The binder covers a surface of a winged helix-turn-helix transcriptional regulator from Verrucomicrobiaceae that is formed mainly by two helical segments and the loop between them.

Target sequence: MSSSSRPCPALIARQASVFKALAHPGRMAMVHALADGPLPATQLATIAGCTPPTASRHLAVLRVAGVLRDERRGQQVFYHLSYPCVLSFAECIEHTEPDHQSSTPCCA

Starting minibinder, 75 residues: SNPGPMTYLDRVLVRALREAKSEDPDVQARARNTMKTIMEAKMQKAGVSLAEAVERHRAVLSEEQVELLKALLNQ

Predicted starting complex, target first:
């Protein structure tokens, strides 16, 4: 039996903070880059097209939200996705059409 | 004809290969660094040689692009 049929308010808040952390193109780019395995910050900055200070800030936001975890390997720190299912959710969005025909083209 | 959907890293690699031919030296240098970074990450993750990593991407790379990668990574 599951311990609860409803998520508690703290869990809901944590889930919302995860989605907030993902709501930036540069941070989503880093998440996609990590789909193939862990990478150090310098490689993530290069692959995502971010300056080192910007990449450091993005990685901190993702780590605090629990989207990434760091793993020390000798003198380097590698970042790893804590929730690989984020990538599956992005794919799901592409495959699921809205119930309404409200997707009116924004061009004339 | 194009292969199926490319991963995010594959798309970044292809753009970097195109930009590596830029006459702007800053664009060229960043593109070459990006190419090197992506290929080294792929080699490290898979435990494979450069030749094997390049072969795995042959469907999306021209022969010119393959030679550019080999030249950049062997230097």
């Amino acid at each position: 039996m599951s311990s609860s049929s409803r998520p508690c308010p703290a869990l809901i808040a944590r889930q919302a903070s995860v989605f907030k952390a993902l709501a930036h193109p540069g941070r989503m780019a880093m998440v996609h880059a990590l789909a193939d395995g862990p990478l150090p910050a310098t490689q993530l900055a290069t692959i995502a097209g971010c300056t080192p200070p910007t990449a450091s800030r993005h990685l901190a936001v993702l780590r605090v939200a629990g989207v990434l975890r760091d793993e020390r390997r000798g003198q380097q720190v590698f970042y790893h996705l804590s929730y690989p299912c984020v990538l599956s959710f992005a794919e799901c969005i592409e495959h699921t059409e809205p119930d309404h025909q409200s997707s009116t083209p924004c061009c004339a | 004809s194009n292969p199926g959907p490319m991963t995010y890293l594959d798309r970044v690699l292809v753009r970097a290969l195109r930009e590596a031919k830029s006459e702007d030296p800053d664009v060229q240098a960043r593109a070459r660094n990006t190419m090197k970074t992506i290929m080294e990450a792929k080699m490290q993750k898979a435990g494979v040689s450069l030749a094997e990593a390049v072969e795995r991407h042959r469907a999306v790379l021209s022969e010119e692009q393959v030679e550019l990668l080999k030249a950049l990574l062997n230097q």

All structures here, and every gain, loss or tie, are computational estimates rather than measurements.

Initially, the binder's first helix rests Y8 against target A29 and H32, and L9 against target A33 and I47. Its second helix brings T37 and I38 to the target's Q43–I47 segment, and K45 to the loop. Each variant is compared with the parent sequence, the best design so far.

## Variant 1

With L9M, A41D and K42E, computed binding goes down, and no reliable pose emerges. Binder L9 loses its branched shape beside target A33 and I47, while D41 puts a charge near hydrophobic target L39. Either could be responsible.

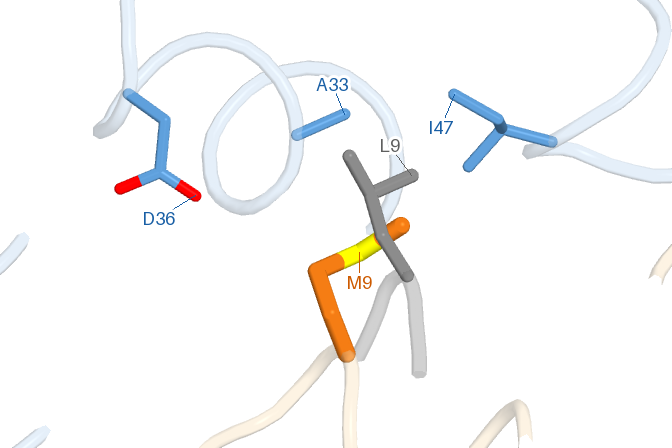
L9M is shown with target A33, D36 and I47, with the old side chain gray, the new one orange and target residues blue. The close-ups each come from a single predicted structure, whose polar contacts are dashed; a bond that most other predictions lack is treated as absent in the text.

## Variant 2

T34I, in the second helix, gives a better predicted binder and becomes the parent sequence. Both side chains only graze target T46, so local contacts do not explain the gain. Farther along, binder Q44 now reaches target F78.

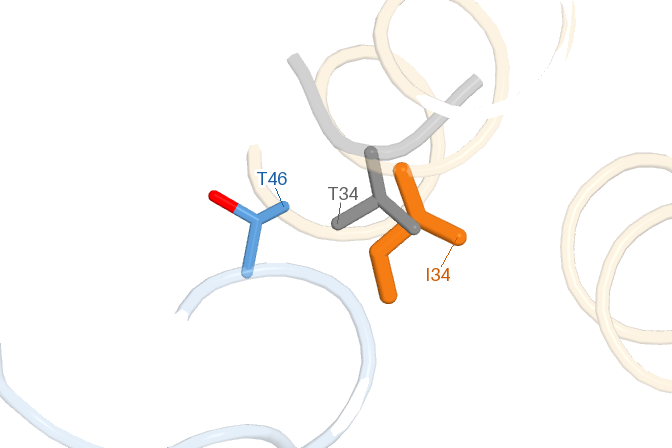
T34I is shown with target T46.

## Variant 3

T37S, Q44Y and K45Q are together predicted to strengthen binding and are carried forward. The binder's Y44 ring extends the contact with target F78 to L39 and P40, plausibly covering a hydrophobic patch. Binder Q45 hydrogen-bonds to the target backbone at A33 and G37, replacing lysine's bond at D36. Of its predecessor's contacts, the smaller S37 keeps only target T46. Elsewhere, binder E40 gains a hydrogen bond to target Q43, and binder A41 settles against target L39.

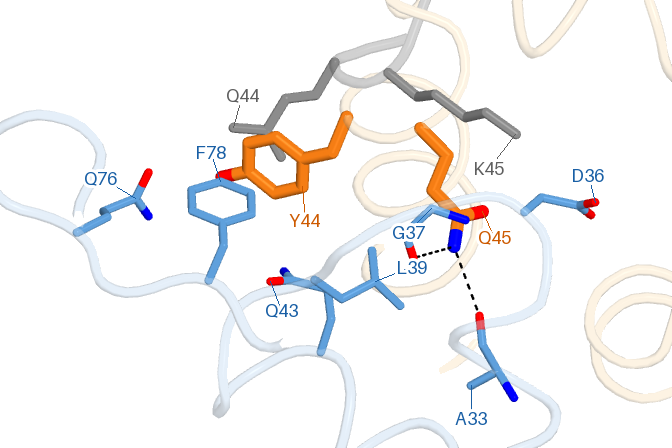
K45Q and Q44Y are shown with target residues including A33, G37, L39 and F78.

## Variant 4

The combination S37E, E40D and Q45R scores far below the parent sequence, without a dependable pose. Binder S37, beside target T46, becomes charged. Aspartate may be too short to reach target Q43, and arginine may fit poorly where glutamine bonds to the loop backbone.

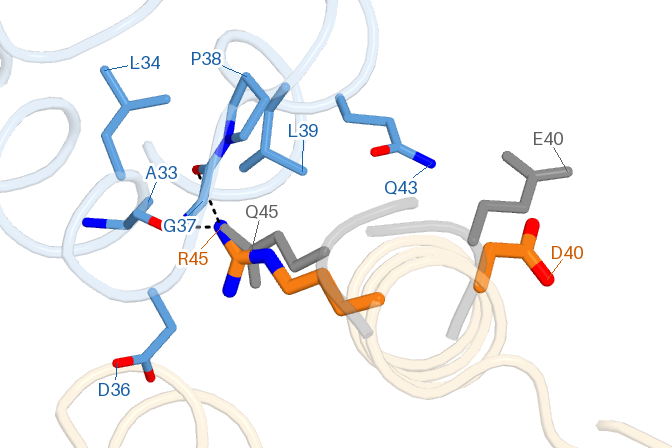
Q45R and E40D are shown with target residues including A33, G37 and Q43.

## Variant 5

Y8T, S37D and Y44N are predicted to diminish binding sharply, leaving the binder's placement uncertain. The set adds a charge near target T46 and removes the rings covering target A29 and H32 and target L39, P40 and F78. Small polar replacements probably leave those surfaces exposed.

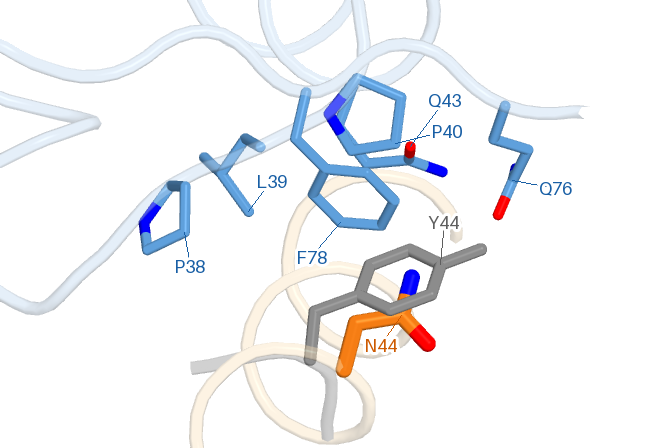
Y44N, overlaid on the earlier pose, is shown with target residues including L39, P40 and F78.

## Variant 6

Computed binding goes up with Y8F, M35I and I38V, giving a new parent sequence. Binder F8 keeps target A29 and H32 and adds A33 and C106, suggesting that this site suits a ring without a hydroxyl. Binder V38 still meets target I47, position 35 has no stable contact, and binder S37 gains a hydrogen bond to target T46. No single substitution can be credited.

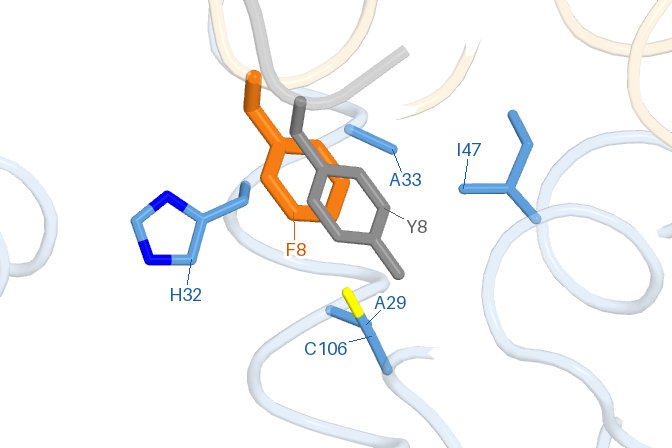
Y8F is shown with target A29, H32, A33, I47 and C106.

## Variant 7

T7H, F8L and R15T make a much poorer predicted binder. Leucine keeps target A29 and H32 but misses A33 and C106, perhaps because it is smaller than the ring. Binder position 7 still skims target D36, while position 15 loses a faint contact with target P105. Binder I34 moves against target T46, but binder V38 leaves target I47 and Y44 loses a hydrogen bond to target Q76.

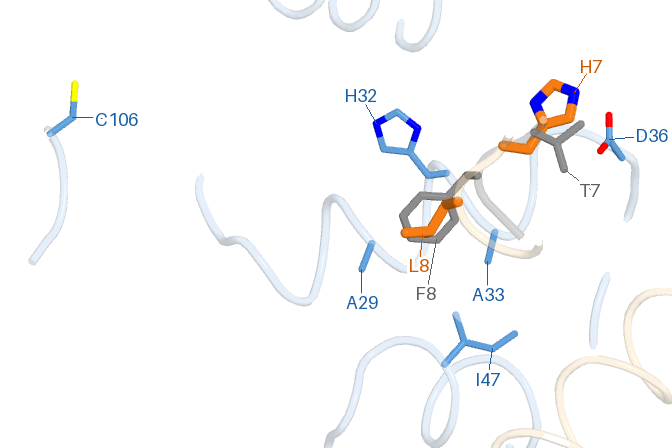
F8L and T7H are shown with target residues including A29, H32, A33 and D36.

## Variant 8

R11Y, E40D, A41N and Q45N are predicted to weaken binding greatly, and no convincing pose is found. Tyrosine cannot keep binder R11's salt bridge to target E94, and asparagine may crowd the space A41 occupies against target L39 and Q43. The shorter D40 and N45 may fall short of their hydrogen-bond partners.

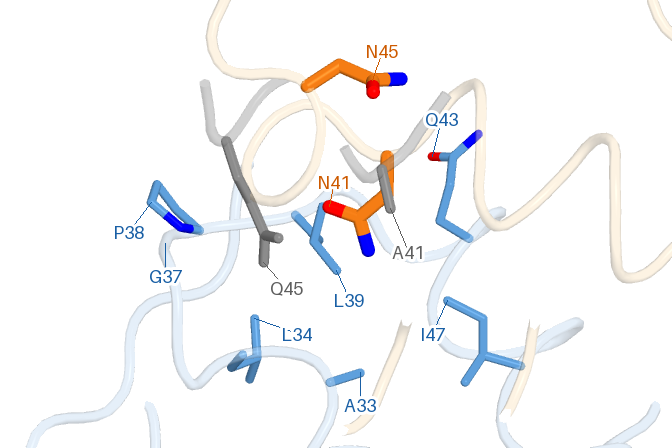
Q45N and A41N, overlaid on the earlier pose, are shown with target residues including A33, G37, L39 and Q43.

## Variant 9

The variant carrying D24S, S37H, L50E and H57Q scores above the parent sequence and replaces it. Binder H37 gives up serine's hydrogen bond to target T46, but its polar ring spans target T42, Q43 and T46. Binder F8 also gains target I47. The other substitutions make no stable contacts, so histidine is the likeliest contributor, although it is not tested alone.

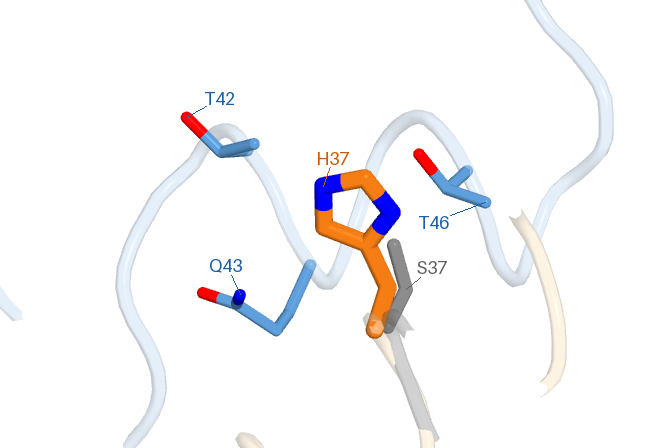
S37H is shown with target T42, Q43 and T46.

## Variant 10

I34T, M39I and E63P leave computed binding about level, and the parent sequence stays. Binder T34 sits closer to target T46, which also gains a hydrogen bond from H37, but binder V38 loses target I47. These shifts may cancel. Binder positions 39 and 63 make no lasting contact.

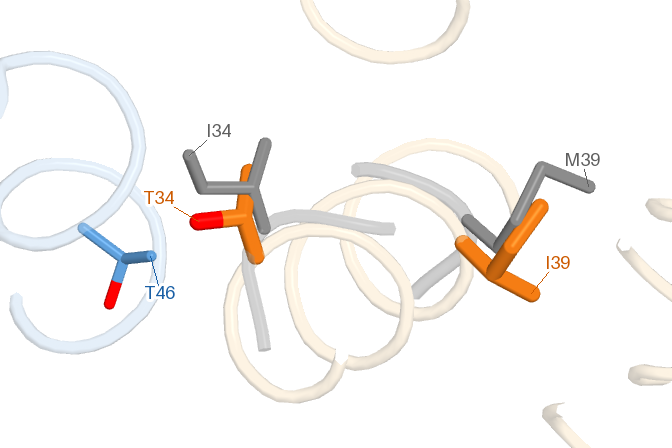
I34T and M39I are shown with target T46.

## Variant 11

With L9M, N33D and H37L, computed binding falls steeply and the pose becomes unreliable. Leucine replaces a polar ring facing the polar target residues T42, Q43 and T46, a possible mismatch. Binder L9 is also altered beside target A33 and I47, and D33 adds a charge near target T46, so the cause is unresolved.

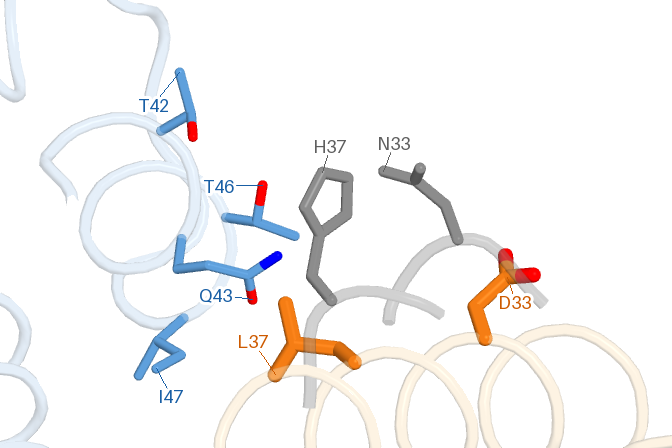
H37L and N33D are shown with target T42, Q43, T46 and I47.

## Variant 12

N33D, E40M and Q45K yield a far poorer predicted binder with no trustworthy pose. Methionine cannot reproduce binder E40's hydrogen bond to target Q43. Lysine, though present at binder position 45 originally, lacks the amide that links Q45 to the backbone of target A33 and G37. The peripheral D33 may also contribute.

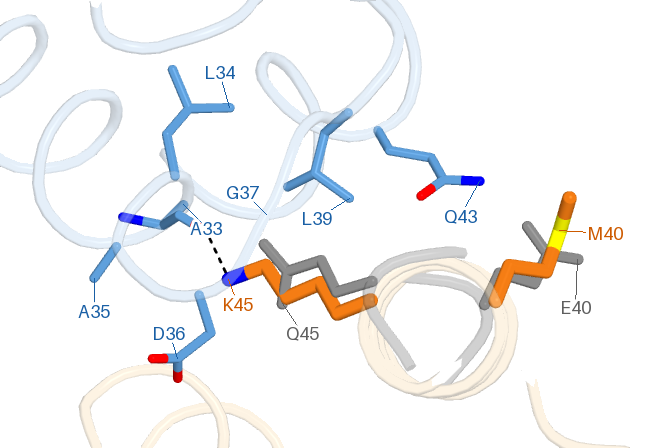
Q45K and E40M are shown with target residues including A33, G37 and Q43.

## Variant 13

I34T alone scores about the same as the parent sequence and is not kept. As in variant 10, binder T34 meets target T46, H37 hydrogen-bonds to it, and binder V38 leaves target I47. Isoleucine's earlier advantage therefore seems to depend on the surrounding sequence.

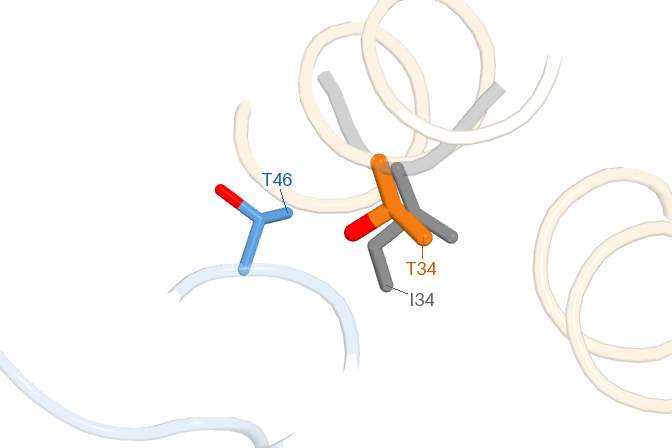
I34T is shown with target T46.

## Variant 14

Together, F8L, I34V, A41F and Y44V are predicted to weaken binding severely, with no credible placement. The binder loses its ring against target A29, H32, A33 and I47, and its ring over L39, P40 and F78. The new F41 may be too bulky beside target L39 and Q43, while V34 alters only a marginal contact.

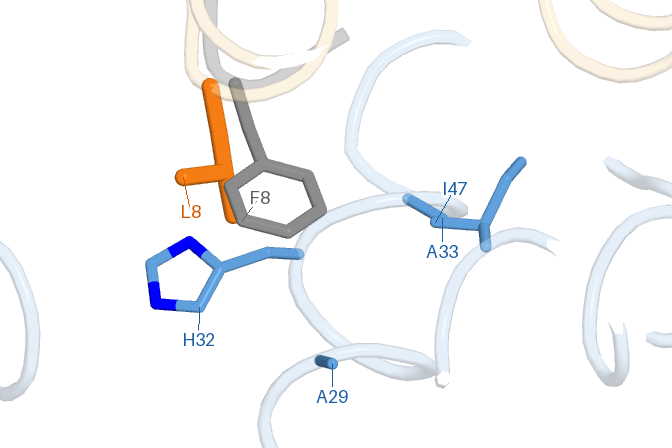
F8L, overlaid on the earlier pose, is shown with target A29, H32, A33 and I47.

## Variant 15

E19D makes no appreciable difference to computed binding, and the parent sequence stands. Neither acid in the first helix holds a target contact. Binder H37 gains a hydrogen bond to target T46, without any evident benefit.

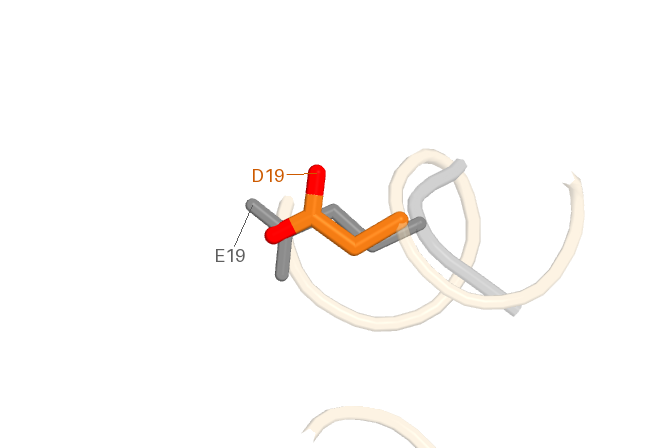
E19D is shown with no target residue close enough to draw.

## Variant 16

T7S, R11K, N33D and Y44E score far below the parent sequence. Binder K11 and E44 form salt bridges with target E94 and R73, respectively, while positions 7 and 33 remain marginal. However, E44 keeps only target L39 and F78 of tyrosine's partners. Binder F8 also loses target I47, H37 loses target T42, and E40 loses its bond to target Q43. The new charge pairs apparently cannot offset these losses.

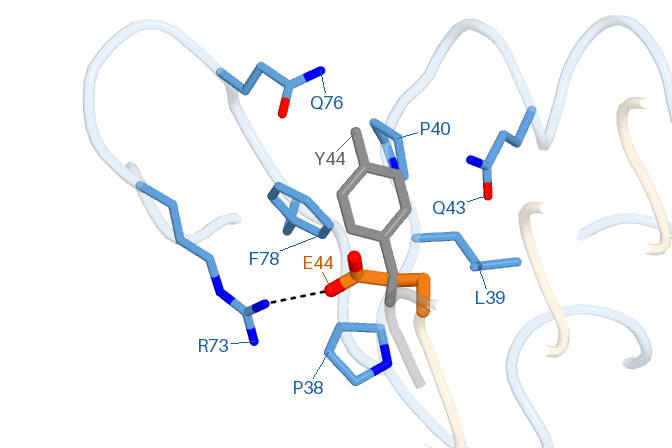
Y44E is shown with target residues including L39, P40, R73, Q76 and F78.

## Variant 17

R11T, H37T and Q45E are predicted to diminish binding greatly, and the pose is uncertain. Glutamate matches glutamine in size but cannot donate hydrogen bonds to backbone carbonyls, and target D36 may repel it. The threonines remove the ring spanning target T42, Q43 and T46 and a weak contact with target E94.

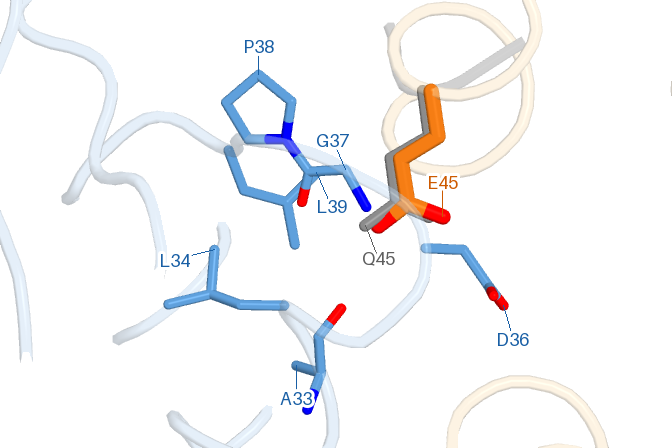
Q45E is shown with target residues including A33, D36 and G37.

## Variant 18

P3R, F8L, H37Q and Q45L give a much poorer predicted binder that finds no dependable pose. Binder position 3 has no stable contact to lose, but the rings at 8 and 37 both disappear. Leucine's side chain at 45 also cannot hydrogen-bond to the backbone of target A33 and G37.

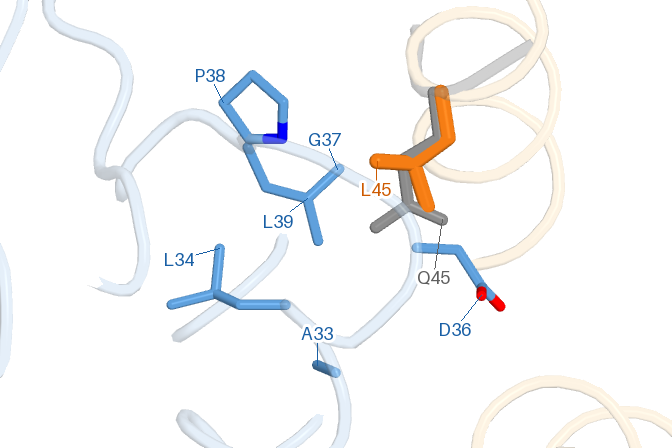
Q45L, overlaid on the earlier pose, is shown with target residues including A33, G37 and L39.

## The best design

Variant 9 is the best overall, scoring far above the starting design with a confidently predicted interface.

Final sequence: SNPGPMTFLDRVLVRALREAKSESPDVQARARNIIKHVMEAKMYQAGVSEAEAVERQRAVLSEEQVELLKALLNQ

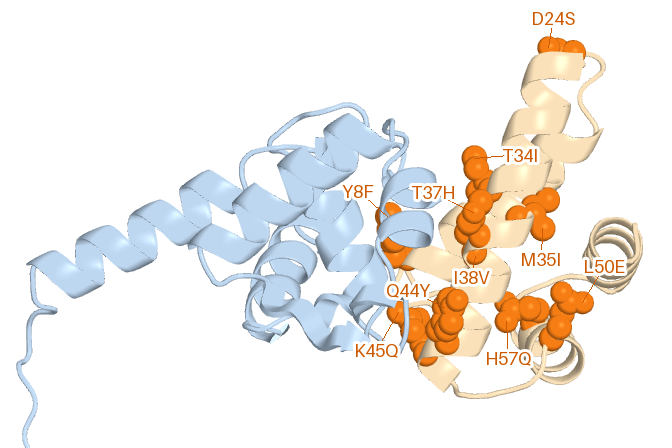
The final complex shows the target in pale blue and the binder in pale orange, with side chains that differ from the start as orange spheres.

The predictions favor hydrophobic side chains around target A33 and I47, supplied by binder F8, L9 and V38, with the F8 ring also covering target A29 and H32. They favor a second ring, binder Y44, across target L39, P40 and F78, where it also hydrogen-bonds to target Q76. Nearby, the small binder A41 fits against target L39 and Q43.

At the polar sites, the predictions favor binder H37 against target T42, Q43 and T46, E40 reaching target Q43, and the neutral amide of Q45 bonding to the target backbone at A33 and G37.

They argue against removing the rings at binder positions 8 and 44, enlarging A41, shortening E40, placing an acid at 37 or replacing Q45, even in exchange for new salt bridges. Because these substitutions all come in combinations, their individual costs remain inferences.